# Substitutions in a minibinder against a DUF6265 domain-containing protein

The binder covers a surface of strands and loops on a DUF6265 domain-containing protein from Pseudomonadota. This surface includes a loop bearing proline and leucine, a stretch of mixed polar and nonpolar strand residues, and an acidic loop.

Target sequence, possibly one domain of the protein: MKHALIALAFSAGCTSTQLQAASPAAPPDHPLQWITDCWISESGAAKEVWSEAEAGYLFGYAVTLKEGGVSFFEQMRIQPGPLYVLNVYPKGIGPSKFVESLQGDQSITFINGAHDYPQLIHYQRLGDELHAHIALEDGTNRRDFAYQSCLN

Starting design, an 85-residue minibinder that meets the target with two helices: SEEERRLKQWIKELKAIIKQLKARLKEKQKAYKEQLEENAAKGGGSEEDRAKAARKKAAVERVQQQIAHVKMKLKELQEALAAVQ

Structure prediction before any mutation:
């Protein structure tokens, strides 16, 4: 037990125990919490990981594996603000910044219309799958990625 | 307050983004109109010409969606500001 104050939670099934007295209030869920997981492609060759929120930020990385080695990697963060901004560092070089253009219940689209490629990055969670695509702003040159949770 | 100052700054930023997106919308609408005019001058154009028009229409629709989204966020911030004043 990290916190002795949680001992009240051992009232065996009699009540819901709230940790109100000496415990801080639970923070609200981050609107993009649906993306936080370890994600892996069906082949196992592509992996994308997103952290739990830290002060409104999400941090992540993506790797592509080939013959037991890393053939590509990038680091990422989604920063808070009036619109979310996705910062990507392909091979550690960046950031390239993409601004939130749409947000659904479990989806988000980021756009940088001045970038060469991609200009659009889209994520959507469908059950236990994460689906992503990148494209030009007009929808051409689209590449799709499908992931499942690493724990499944 | 710090929250009030932050909300005011964010509202200002979103208003500037909307202005930029409206200018970008005009550029995309012009490109689409010009493509339609070129196609009409060719008797409707080839399949490739019609595909170009469809892509330019999709670009217009994308920017319209962005403007609508940012306006919705702006409204949310304005309501949040009113609640803390």
């Amino acid at each position: 037990m990290k916190h002795a104050l949680i001992a009240l939670a051992f009232s065996a099934g009699c009540t819901s125990t709230q940790l109100q007295a000496a415990s801080p209030a639970a923070p609200p869920d981050h609107p993009l919490q649906w993306i936080t997981d370890c994600w892996i492609s069906e082949s196992g060759a592509a992996k994308e990981v997103w952290s739990e929120a830290e002060a409104g930020y999400l941090f992540g990385y993506a790797v592509t594996l080939k013959e037991g080695g890393v053939s590509f990697f990038e680091q990422m963060r989604i920063q808070p603000g009036p619109l979310y901004v996705l910062n990507v560092y392909p091979k550690g070089i960046g950031p390239s910044k993409f601004v939130e253009s749409l947000q659904g219940d479990q989806s988000i689209t980021f756009i940088n219309g001045a970038h060469d490629y991609p200009q659009l990055i889209h994520y959507q969670r469908l059950g236990d799958e994460l689906h992503a695509h990148i494209a030009l702003e007009d929808g051409t040159n689209r590449r799709d990625f499908a992931y499942q949770s690493c724990l499944n | 307050s710090e929250e009030e100052r932050r909300l005011k700054q964010w509202i200002k930023e979103l208003k500037a983004i909307i202005k930029q997106l409206k200018a970008r919308l005009k550029e995309k609408q012009k490109a689409y109109k010009e493509q339609l005019e070129e196609n009409a001058a060719k008797g409707g154009g080839s399949e490739e010409d019609r595909a170009k028009a469809a892509r330019k229409k999709a670009a217009v629709e994308r920017v319209q969606q962005q403007i609508a989204h940012v306006k919705m966020k702006l409204k949310e911030l304005q309501e949040a500001l009113a609640a803390v004043q």

All structures, and all gains, losses and neutral effects, are computed rather than measured. Each mutant carries one substitution in the running best, which is initially the starting design and is replaced only where stated.

## 1. L to K at position 14

Binder L14, in helix 1, rests against target P82 and L83. The predicted effect of lysine on binding is strongly detrimental. The mutant cannot be placed reliably on the target, probably because this nonpolar patch offers nothing to compensate a buried charge.

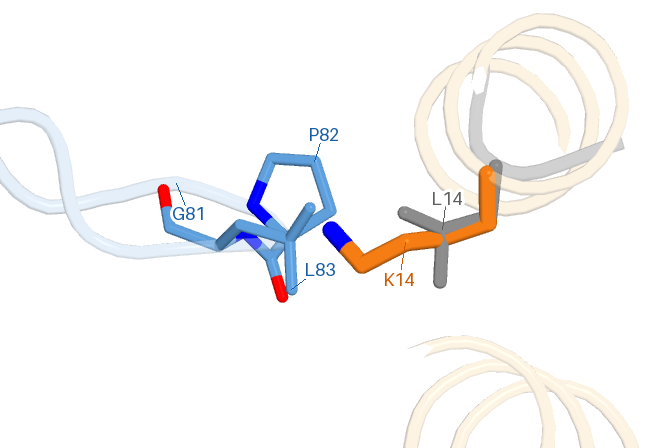
L to K at position 14, overlaid on the earlier pose, with the old side chain gray, the new one orange and target G81, P82 and L83 blue. Throughout, dashed lines are the polar contacts of just the one model drawn; a bond that most other predictions lack is treated as absent in the text.

## 2. L to S at position 77

Binder L77, in helix 2, grazes target P82. Serine, as modeled, appears to leave binding unaffected. It makes no lasting target contact, suggesting that the leucine contributes little in this design.

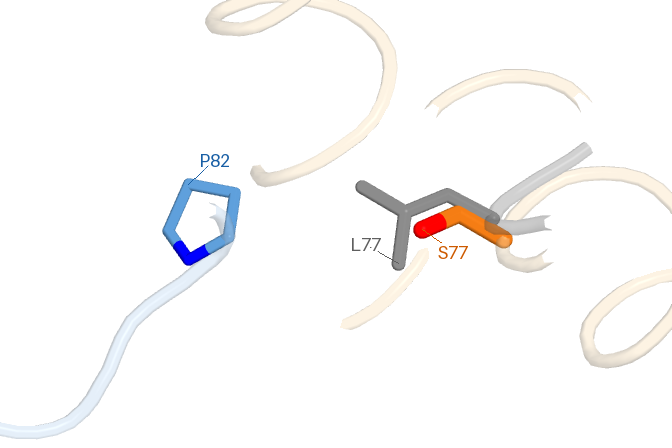
L to S at position 77, with target P82.

## 3. R to K at position 55

Binder R55, in helix 2, lies against target D138 and T140 and forms a salt bridge with D138. Lysine is predicted to be inconsequential for binding. It keeps the charge but holds neither contact, so the salt bridge seems dispensable. Binder R62 meanwhile trades target I111 and L120 for D138.

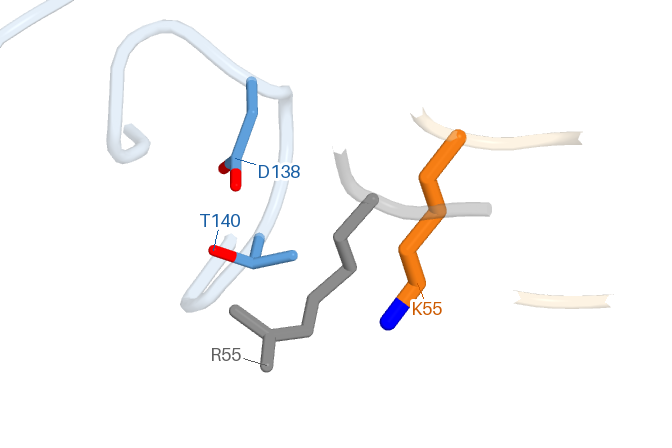
R to K at position 55, with target D138 and T140.

## 4. Q to Y at position 65

Binder Q65, in helix 2, lightly contacts target S101 and L102. With tyrosine, binding is expected to decrease relative to the running best. The ring settles against target L102, while binder R62 leaves target I111 and L120 and hydrogen-bonds to the D138 backbone. Mutant 3 tolerates the same losses, so the contacts do not clearly explain the decline.

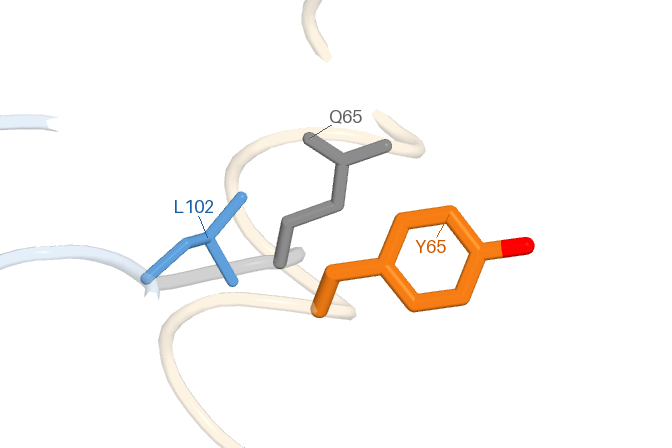
Q to Y at position 65, with target L102.

## 5. R to T at position 24

Binder R24, in helix 1, touches target G113 and forms a salt bridge with target E137. The threonine mutant is predicted to bind about as well. Both contacts disappear, and binder R62 again leaves target I111 and L120. The salt bridge may be worth little because water competes for both charges.

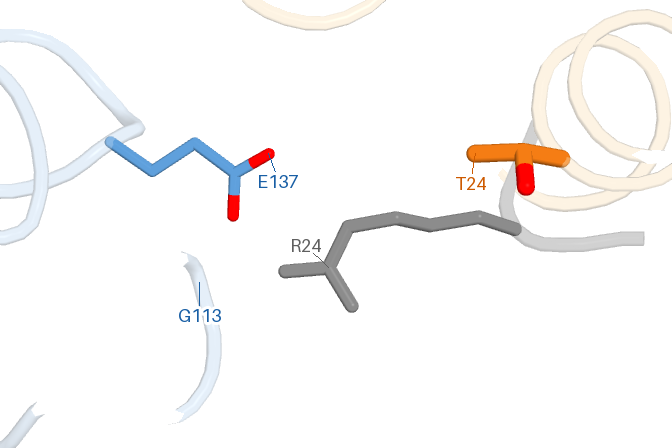
R to T at position 24, with target G113 and E137.

## 6. W to D at position 10

Binder W10, in helix 1, covers target G81 and P82. The computed effect of aspartate on binding is neutral. Only the P82 contact remains, implying that this design can manage without the large ring.

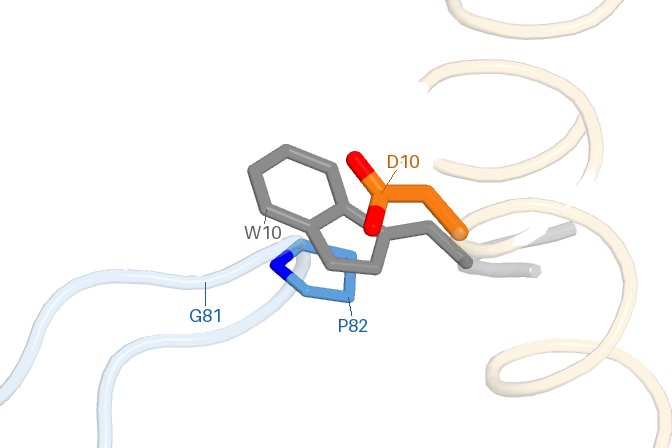
W to D at position 10, with target G81 and P82.

## 7. I to V at position 17

Binder I17, in helix 1, sits against target L83. When valine is modeled, binding appears essentially unchanged. One carbon shorter, it only just reaches L83, but presumably keeps the patch sufficiently nonpolar.

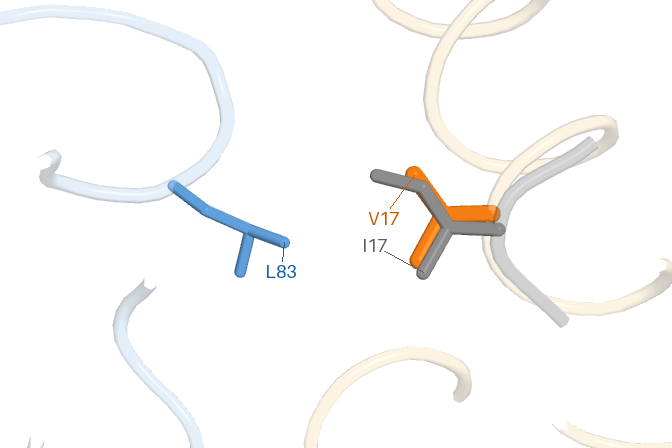
I to V at position 17, with target L83.

## 8. R to G at position 55

Glycine removes the binder side chain that pairs with target D138 and touches T140. The prediction is that this matters little for binding. Only a faint D138 contact survives, further evidence that the arginine is optional.

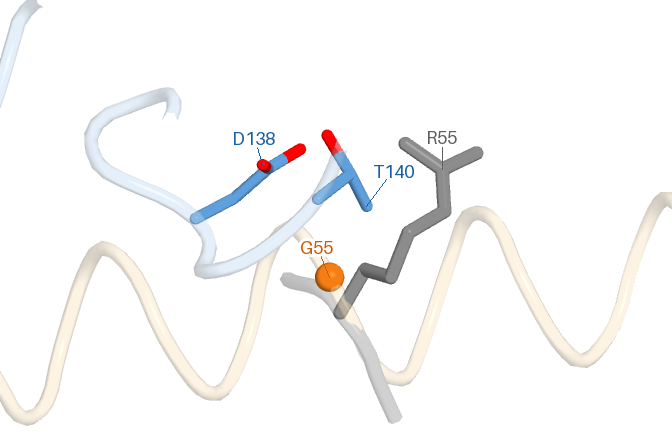
R to G at position 55, with target D138 and T140.

## 9. W to Y at position 10

Tyrosine replaces the binder tryptophan lying over target G81 and P82. Binding is expected to stay level with the running best. Both contacts persist, probably because either ring presents a flat face to the loop.

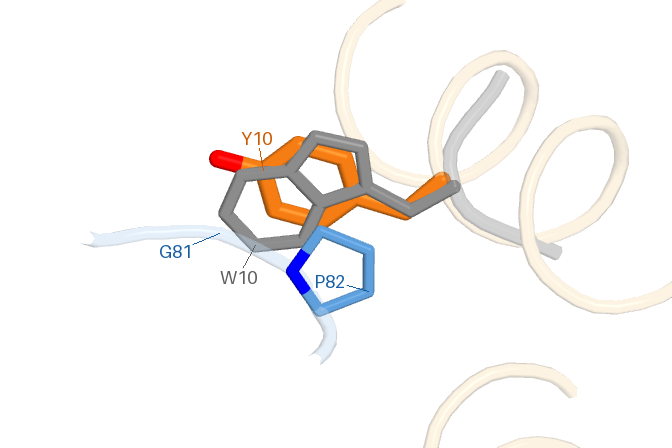
W to Y at position 10, with target G81 and P82.

## 10. V to A at position 63

Binder V63, in helix 2, has marginal contact with target E137. With alanine, the binder is predicted to hold the target much as before. The contact fades, apparently too slight to matter. Binder R62 leaves target I111 and L120 for packing and a backbone hydrogen bond at D138.

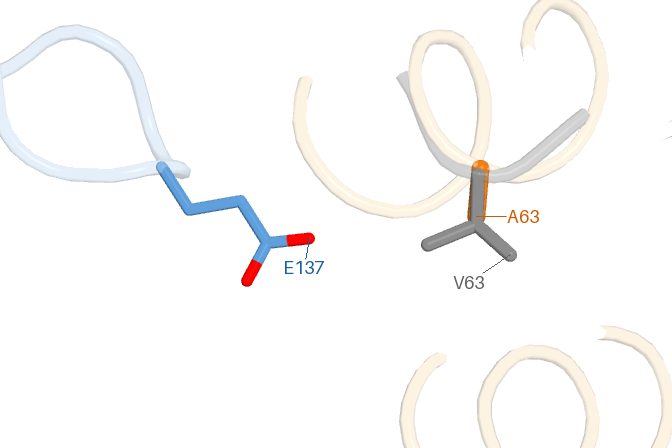
V to A at position 63, with target E137.

## 11. V to S at position 70

Binder V70, in helix 2, presses against target L83. The predicted effect of serine on binding is favorable, and this mutant becomes the running best. Serine only brushes L83, while binder L77 now sits firmly against target P82. The smaller side chain may let the helix settle more comfortably on this loop.

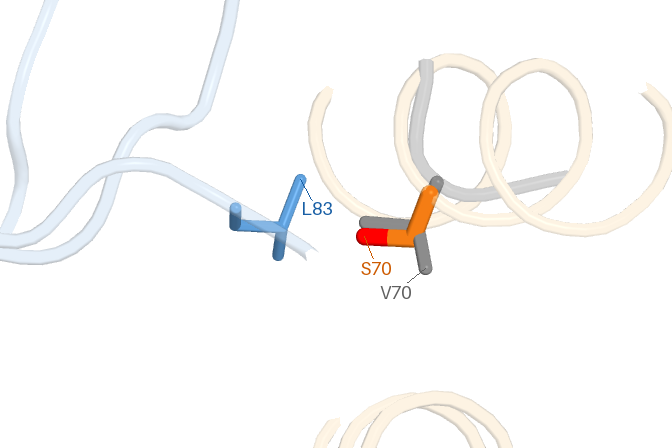
V to S at position 70, with target L83.

## 12. E to Y at position 13

Binder E13, in helix 1, skims target P82. Tyrosine, as modeled, appears to impair binding. The ring lies against P82, and binder R62 gains contact with target E137. These added contacts do not explain the loss, and they caution against equating more contact with a better design.

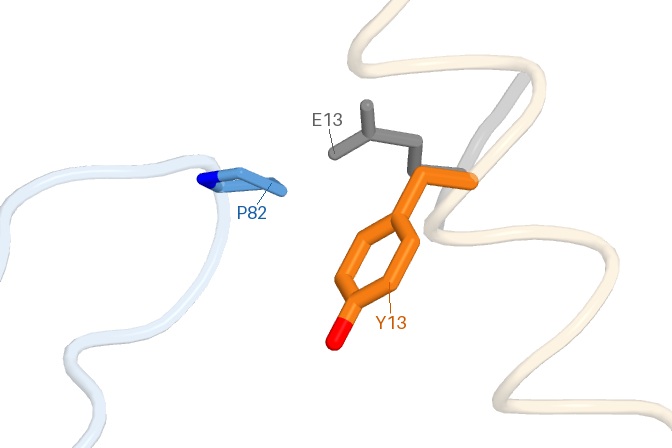
E to Y at position 13, with target P82.

## 13. Q to L at position 66

Binder Q66, in helix 2, rests on target strand residues S101 and I111. Leucine represents a large predicted loss for binding. It retains S101 but not I111. Binder R24 loses its packing and backbone hydrogen bond at target G113, and binder K28 loses its salt bridge with target E137. New contacts join binder W10 to target P80, and binder R62 to target E137 and D138. Glutamine's longer reach and polar tip may suit this mixed surface better than a branched hydrocarbon.

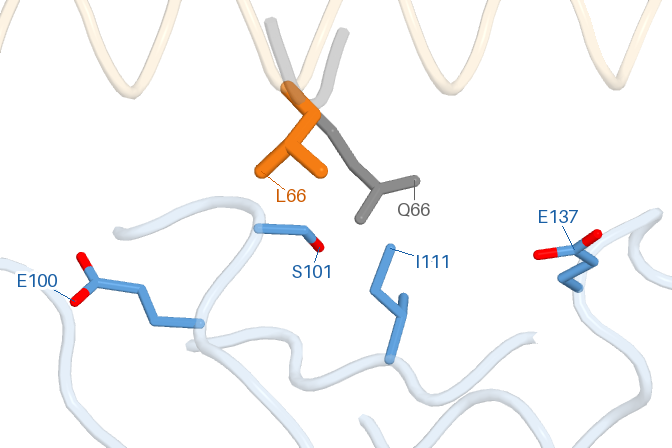
Q to L at position 66, with target E100, S101, I111 and E137.

## 14. W to N at position 10

Asparagine replaces the binder ring that spans target G81 and P82. Binding is expected to fall relative to the running best. Only the P82 contact remains, as with the tolerated aspartate, so losing the ring is an insufficient explanation. The difference might reflect charge, or the serine now at binder position 70.

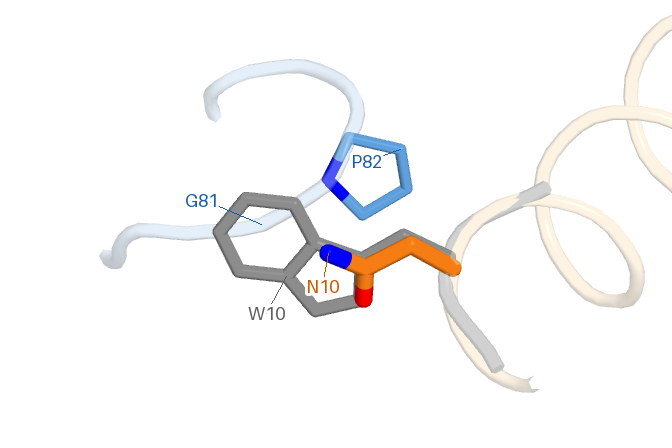
W to N at position 10, with target G81 and P82.

## 15. A to V at position 59

Binder A59, in helix 2, scarcely reaches target D138. Valine is predicted to make the binder hold the target better, and it joins S70 in the running best. It packs against D138, and binder R62 gains contact with target E137, suggesting a closer fit along the acidic loop. Binder R24 and K28 lose the same contacts as in mutant 13, so those losses alone are unlikely to explain that decline.

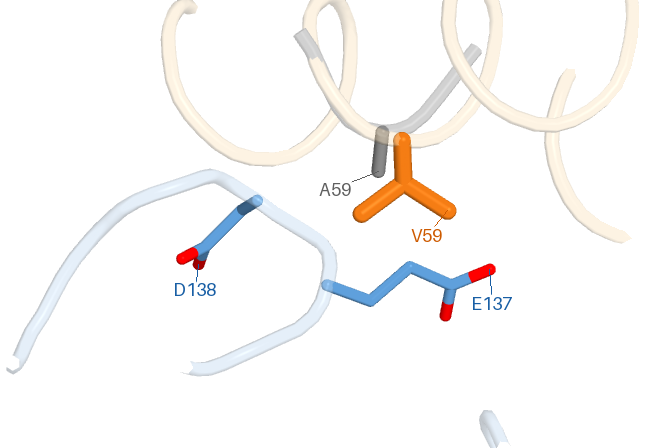
A to V at position 59, with target E137 and D138.

## 16. R to N at position 55

In the running best, binder R55 touches target D138 and T140 without a salt bridge. The computed effect of asparagine on binding is neutral. It retains only D138, consistent with a position that contributes little.

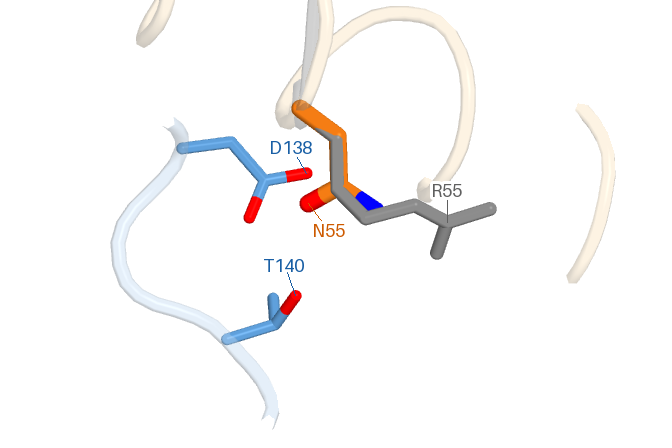
R to N at position 55, with the earlier binder overlaid on the new pose beside target D138 and T140.

## 17. A to K at position 58

Binder A58, in helix 2, abuts target D138. Lysine, as modeled, appears to leave binding unaffected. It keeps that contact, and binder V59 also reaches target E137. No salt bridge appears, which may be why the added charge brings no benefit.

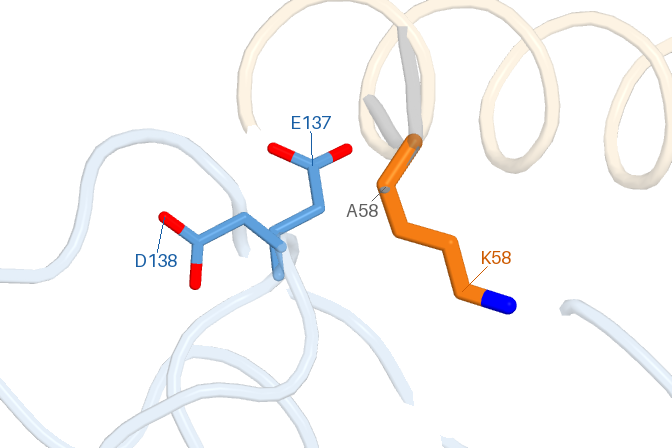
A to K at position 58, with target E137 and D138.

## The final design and what the target favors

The best design overall combines V to S at position 70 with A to V at position 59. It is predicted to bind far better than the start, and its interface is modeled with confidence.

Final sequence: SEEERRLKQWIKELKAIIKQLKARLKEKQKAYKEQLEENAAKGGGSEEDRAKAARKKAVVERVQQQIAHSKMKLKELQEALAAVQ

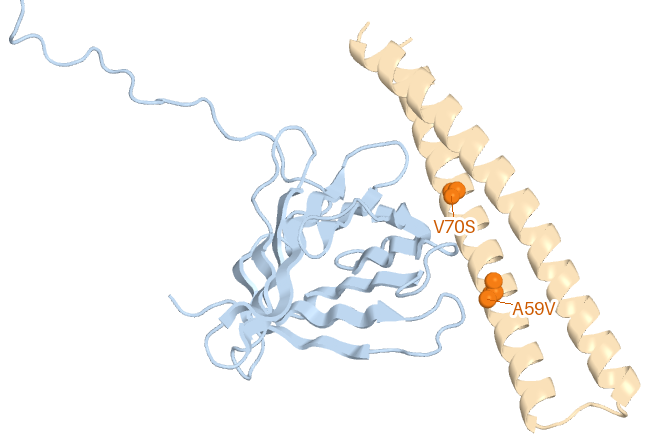
The final complex, with the target pale blue, the binder pale orange and the side chains that differ from the start as orange spheres.

The predictions favor nonpolar cover for target P82 and L83, notably leucine at binder position 14, accompanied by L77 and either isoleucine or valine at 17. Nearby, they prefer serine to valine at binder position 70. Aromatic residues at binder position 10 preserve the loop contacts, whereas small polar ones give mixed results.

On the strands, the predictions favor glutamine over leucine at binder position 66. Binder H69 hydrogen-bonds to target E100, and binder R62 spans target I111, L120 and E137, although neither is tested by substitution. At the acidic loop, modest nonpolar bulk at binder position 59 appears more useful than positive charge at 24, 55 or 58. The binder substitutions to avoid, on these predictions, are chiefly lysine at 14 and leucine at 66, followed by tyrosine at 13 or 65 and asparagine at 10.